Mutating a minibinder against HypA

The target was the hydrogenase maturation factor HypA from Moorella thermoacetica.

Target sequence: MHELALTAELLRLLENNAREKGIKHIKRVKLVIGALSSVLPEAVEFSFNTLKEGPLFEDAKLEIEEKPVRIRCRDCMAEKAVDHFYPLCPSCGSGRVSIIEGKEFYIDFYEGE

Starting binder sequence: MSRPELRRYLVMVLDPDTGELLAMLWVDAEEVGPNEYRITRAELAHASASAERIRAALRRRKERGDHDLPGLPGLTADQLDFLAEHV

All structures and effects on binding described here were computed predictions, plausible but never measured.

The first step tried Ser2→Ile, Pro4→Ile and His46→Arg on the starting binder, and the predicted result was a loss of binding. Unlike proline, Ile4 had a backbone NH to offer, and it formed a backbone hydrogen bond with target Tyr110. However, Arg46 gave up the histidine's contact with target Glu9, and binder Met24, Trp26 and Ala45 each lost a contact with the same target helix. Those losses may have outweighed the improved strand pairing.

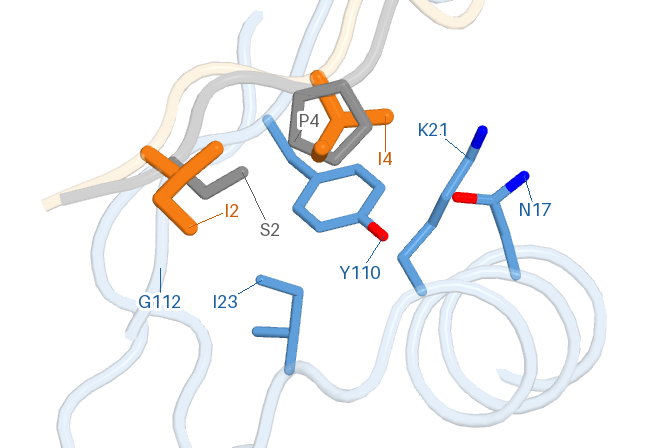
Pro4→Ile and Ser2→Ile near target Lys21, Ile23, Tyr110 and Gly112, with old side chains gray, new ones orange and target residues blue. In every panel, a dashed line is a polar contact in that particular model; only those that persist from model to model count as bonds in the text.

The variant carrying Arg3→Glu, Pro34→Glu, Tyr37→Ala and Pro73→Ala was predicted to associate less readily than the starting design, which remained the current lead. Glu3 traded a salt bridge with target Glu111 for one with target Arg28, and Glu34 paired with target Arg72. Each new carboxylate also lay near a like charge on the target, Glu111 and Glu79 respectively, which probably offset the gain. Ala73 only grazed target Lys103 and Glu104, where the proline had rested.

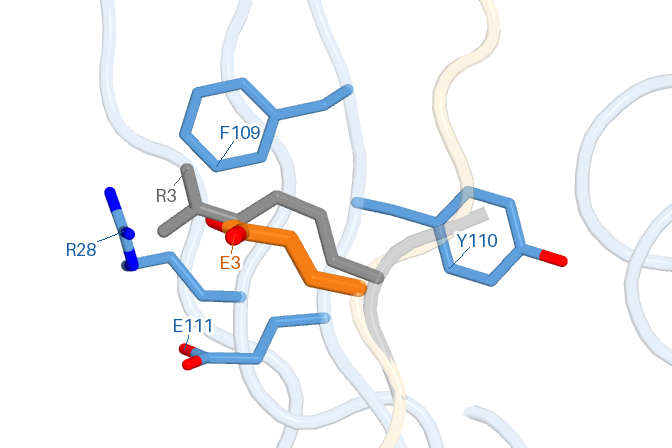
Arg3→Glu beside target Arg28, Phe109 and Glu111.

With Tyr9→Ala, Leu21→Ser and Pro73→Gln, modelled binding fell far short of the current lead. On the target, Tyr9 had leaned against Tyr106, Leu21 against His2, and Pro73 against Lys103 and Glu104. Removing nonpolar surface at three sites was a plausible cause, but the variant could not be placed reliably, so its contacts were unknown.

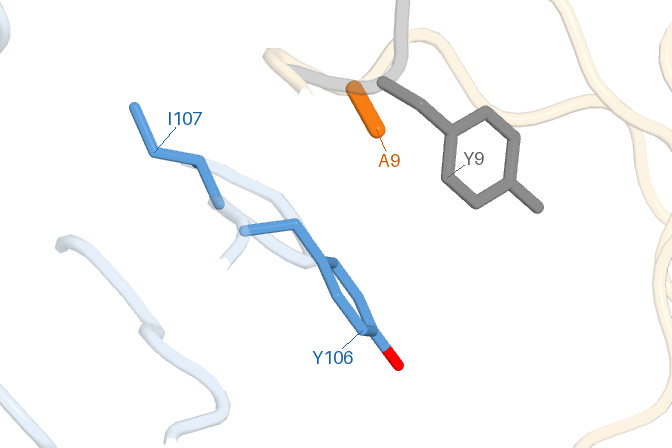
Tyr9→Ala near target Tyr106 and Ile107, with the old binder laid onto the new pose.

When the binder took on Ser2→Arg, Arg7→Lys, Arg8→Ile and Leu44→Pro, predicted binding was about the same, and the current lead stayed. Arg2 added a hydrogen bond to the backbone of target Lys21. Lys7 preserved the salt bridge with target Asp108, and Ile8, like the arginine, touched target Leu13 and bonded to the backbone of target Ile107. Position 44 made no lasting contact in either form. Extra backbone hydrogen bonds appeared along the strand, without evident net benefit.

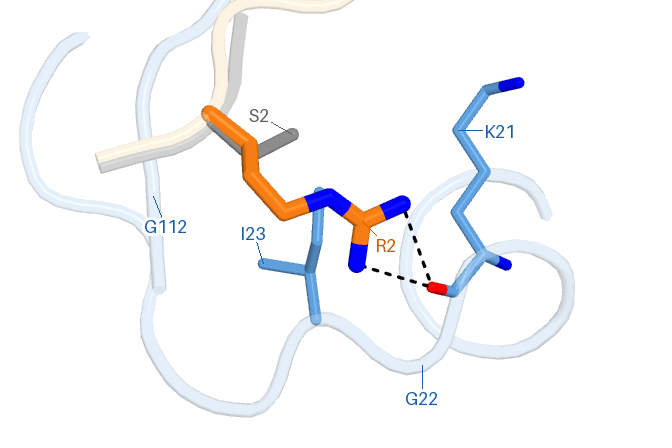
Ser2→Arg beside target Lys21, Gly22, Ile23 and Gly112.

A variant with Arg8→Phe, His46→Asn and Gly71→Met was expected to associate far less readily than the current lead. No trustworthy arrangement of the complex emerged. Before mutation, Arg8 and His46 had touched target Leu13 and Glu9, while Gly71 had made backbone hydrogen bonds with target Lys103 and Phe105. Glycine permits loop shapes that other residues resist, so its replacement was one possible cause.

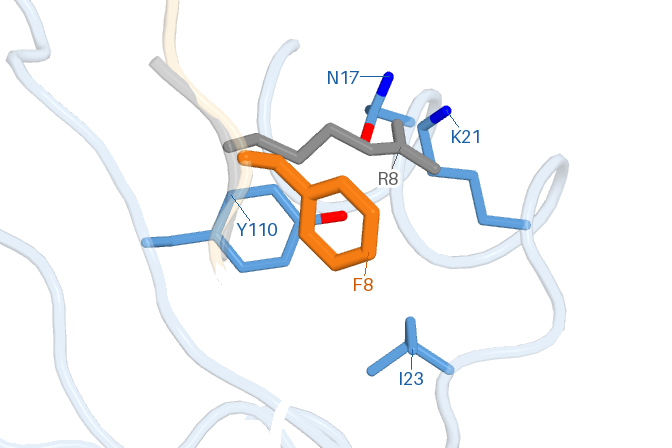
Arg8→Phe with target Asn17, Lys21, Ile23 and Tyr110, the old binder superimposed on the new pose.

In computed binding, the Met1→His, Arg7→His and Trp26→Asp variant greatly underperformed the current lead. Its position on the target was also uncertain. Met1 had lain against target Lys27, Glu111 and Gly112, and Arg7 had paired with target Asp108. Trp26 had covered target Glu9, Leu10, Leu13 and Ile107, a mostly hydrophobic patch with an acidic member that would probably suit a small carboxylate poorly.

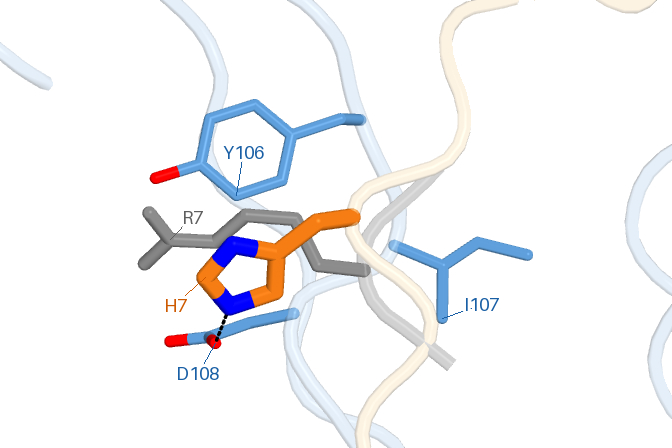
Arg7→His beside target Tyr106, Ile107 and Asp108.

The next step introduced Ser2→Glu, Pro4→Ile and Arg8→Ile, and the predicted result was improved binding, making this the current lead. Glu2 and Ile8 kept their predecessors' contacts. Ile4 gained a backbone hydrogen bond with target Tyr110, and binder Leu6 gained one with target Asp108. Longer strand pairing may have helped, but both bonds had also appeared in the first and fourth steps without an overall gain, so they could not explain it alone.

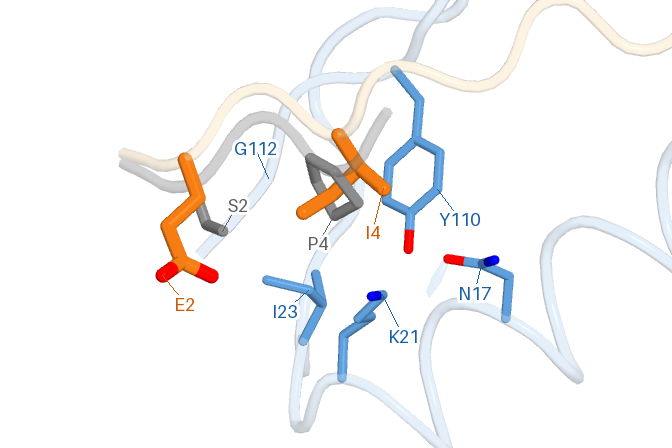
Pro4→Ile and Ser2→Glu near target Lys21, Ile23, Tyr110 and Gly112.

Given Leu10→Phe, Leu21→Tyr and His46→Asp, the binder was modelled as associating less readily than the current lead. Phe10 reached further than the leucine, adding target Glu9, Leu10, Leu13 and Ile107, but binder Trp26 lost its contact with target Leu10, suggesting that the two rings competed for space. Tyr21 stayed against target His2. Asp46 touched target Ala5, bringing a possibly unwelcome negative charge to the helix bearing Glu9.

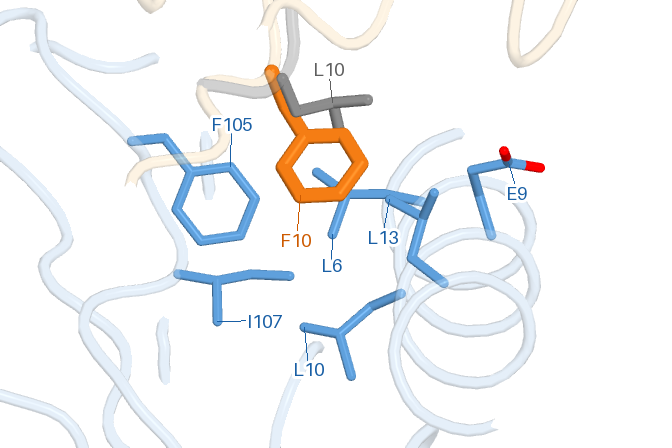
Leu10→Phe in the binder among target Leu6, Glu9, Leu10, Leu13, Phe105 and Ile107.

The Arg7→Lys, Met12→Phe, Met24→Phe and Asn35→Ala variant slightly outperformed the current lead in predicted binding and replaced it. Phe12 exchanged the methionine's contact with target His2 for the more hydrophobic Leu6 and Val39, while Phe24 kept target Ala5 and Leu6 and added Glu9. Lys7 lacked the arginine's salt bridge with target Asp108, and Ala35 gave up a hydrogen bond to the backbone of target Ile99. The aromatic packing may have narrowly repaid these polar losses.

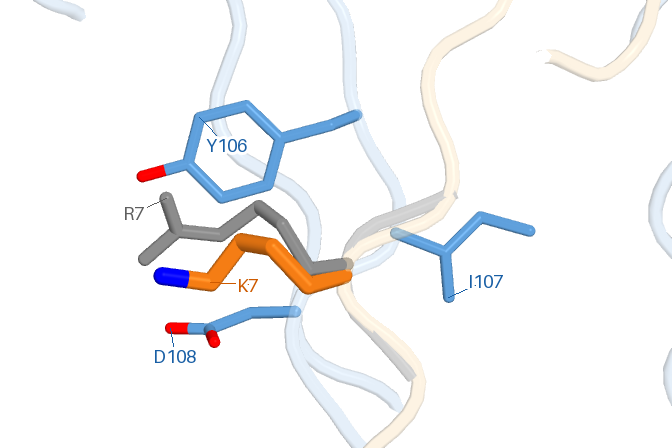
Arg7→Lys beside target Tyr106, Ile107 and Asp108.

Introducing Phe24→Met, Pro34→Trp and Gly71→Trp resulted in a large predicted loss of binding. Both tryptophans found partners on the target, Trp34 at Arg70, Glu79 and Ile100, and Trp71 at Leu6, Ser37, Val39, Glu104 and Phe105. Yet the glycine's backbone hydrogen bonds disappeared, as did the salt bridge from binder Asp68 to target Lys103, and Met24 held no stable contact. The added bulk had probably dislodged a well-seated loop.

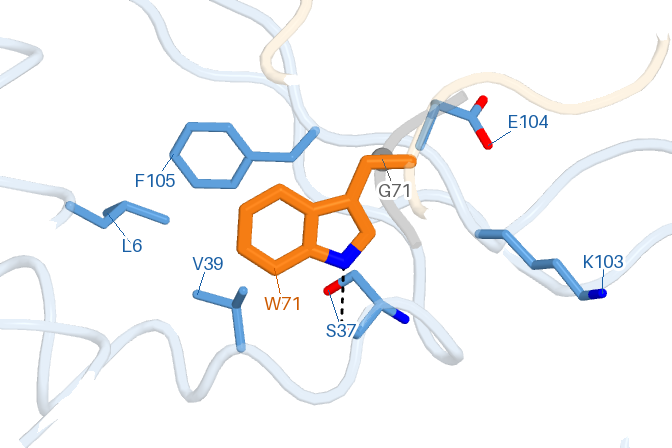
Gly71→Trp among target Leu6, Ser37, Val39, Lys103, Glu104 and Phe105.

The variant with Glu2→Lys, Phe12→Met, Phe24→Met and His67→Tyr was predicted to associate about as readily as the current lead and was not kept. Despite its reversed charge, Lys2 made the same contacts with target Ile23 and Gly112. The methionines resumed their earlier contacts, Tyr67 found no consistent partner, and binder His46 gained a hydrogen bond to target Glu9. The two phenylalanines therefore seemed a modest advantage at most.

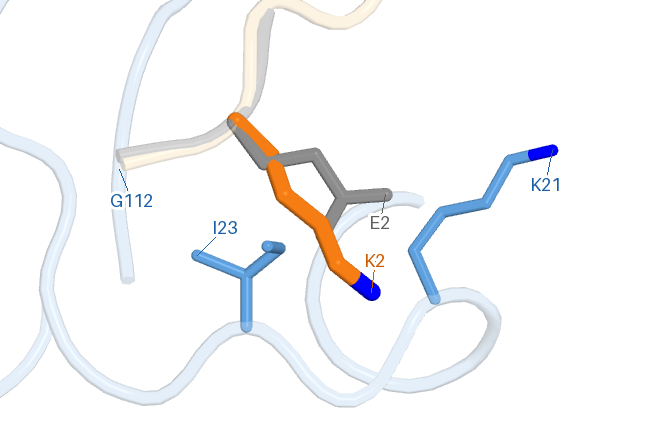
Glu2→Lys near target Lys21, Ile23 and Gly112.

Computed binding of the Glu2→Lys, Ile4→Val, Phe24→Leu and Asp78→Glu variant trailed that of the current lead. Lys2 and Val4 retained their backbone hydrogen bonds, and position 78 had no steady partner before or after. Leu24 touched only target Leu6, where the ring had also spanned Ala5 and Glu9, so thinner coverage of this helix was a likely contributor.

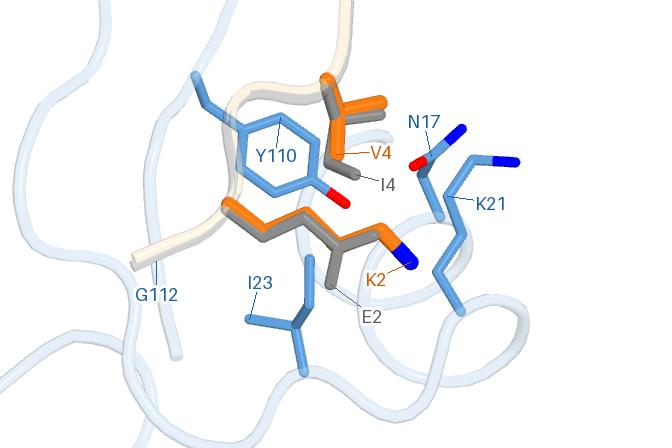
Ile4→Val and Glu2→Lys near target Lys21, Ile23, Tyr110 and Gly112.

When the binder took on Ile4→Val, Ile8→Val and Leu10→Ala, predicted binding improved, and this became the current lead. All three smaller residues kept their backbone hydrogen bonds, to target Tyr110, Ile107 and Phe105 respectively. Val4 picked up target Lys21, Val8 released target Leu13, and Ala10 released target Leu6, which binder Trp26 now reached. Trimming the strand may have let the tryptophan settle more closely, although no mutation was tested alone.

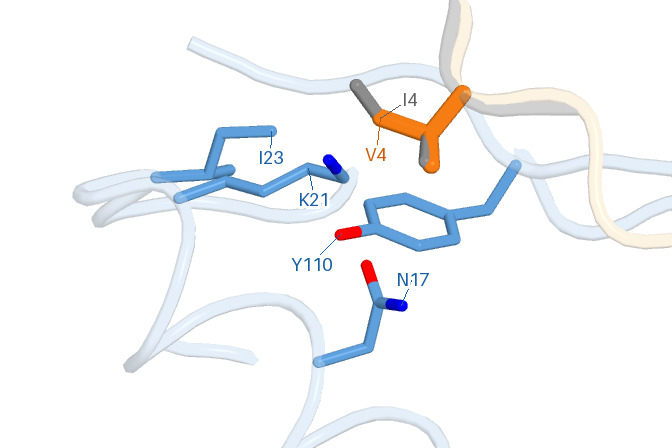
Ile4→Val beside target Asn17, Lys21, Ile23 and Tyr110.

With Val4→Phe, His46→Asn and Leu72→Asp, the binder was expected to associate less readily than the current lead. Phe4 added a contact with target Ile23, and Asn46, like the histidine, only brushed the target helix. Asp72 formed a hydrogen bond through its backbone to target Lys103, but that lysine lost both its salt bridge with binder Asp68 and its backbone bond with binder Gly71. Disturbance of the loop was again a plausible cost.

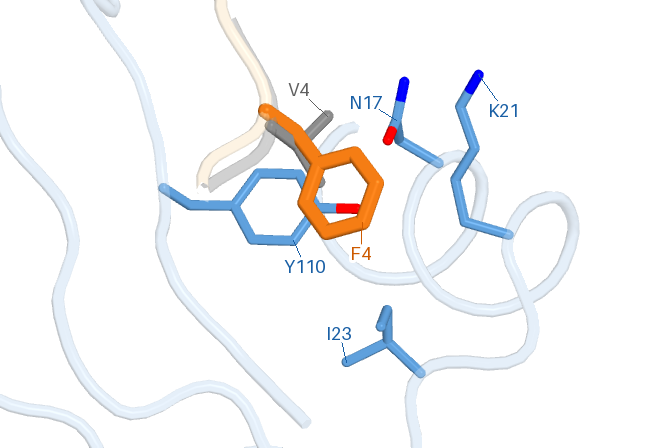
Val4→Phe beside target Asn17, Lys21, Ile23 and Tyr110.

The best design overall came from the thirteenth step and was predicted to bind far better than the start. It carried Ser2→Glu, Pro4→Val, Arg7→Lys, Arg8→Val, Leu10→Ala, Met12→Phe, Met24→Phe and Asn35→Ala, and its interface was modelled with confidence.

Final binder sequence: MERVELKVYAVFVLDPDTGELLAFLWVDAEEVGPAEYRITRAELAHASASAERIRAALRRRKERGDHDLPGLPGLTADQLDFLAEHV

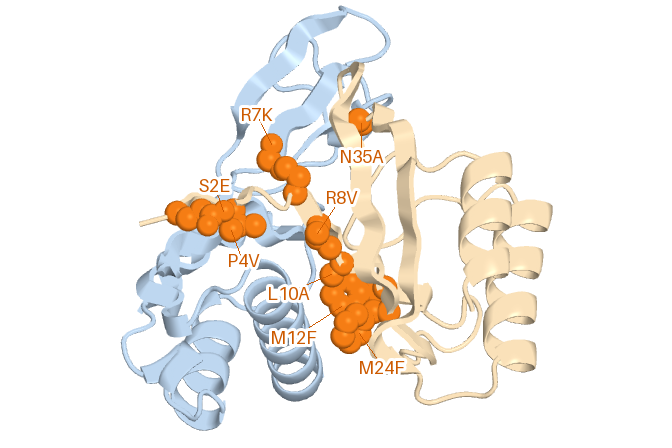
The whole final complex, with the target pale blue, the binder pale orange and side chains that differ from the start as orange spheres.

The predictions favored a binder that paired its backbone with the target strand from Phe105 to Gly112, through binder positions 2, 4, 6, 7, 8 and 10. Compact nonpolar side chains did best together at 4, 8 and 10, while position 2 accepted either charge. Along this strand, binder Arg3 formed a salt bridge with target Glu111, and binder Lys7 and Tyr9 lay against target Tyr106. Large hydrophobic residues were favored over the target helix from Ala5 to Leu13, with tryptophan at binder position 26 and phenylalanine or methionine at 12 and 24.

The predictions also favored preserving the binder loop of Asp68, Gly71 and Pro73 against target Lys103 to Phe105. Every variant that replaced binder His46, Gly71 or Pro73 fared worse, as did those that removed the ring of Tyr9 or Trp26 or enlarged position 10. These mutations always came with others, so the case for avoiding each was an inference. Added bulk seemed a poor bargain when it cost an established backbone hydrogen bond.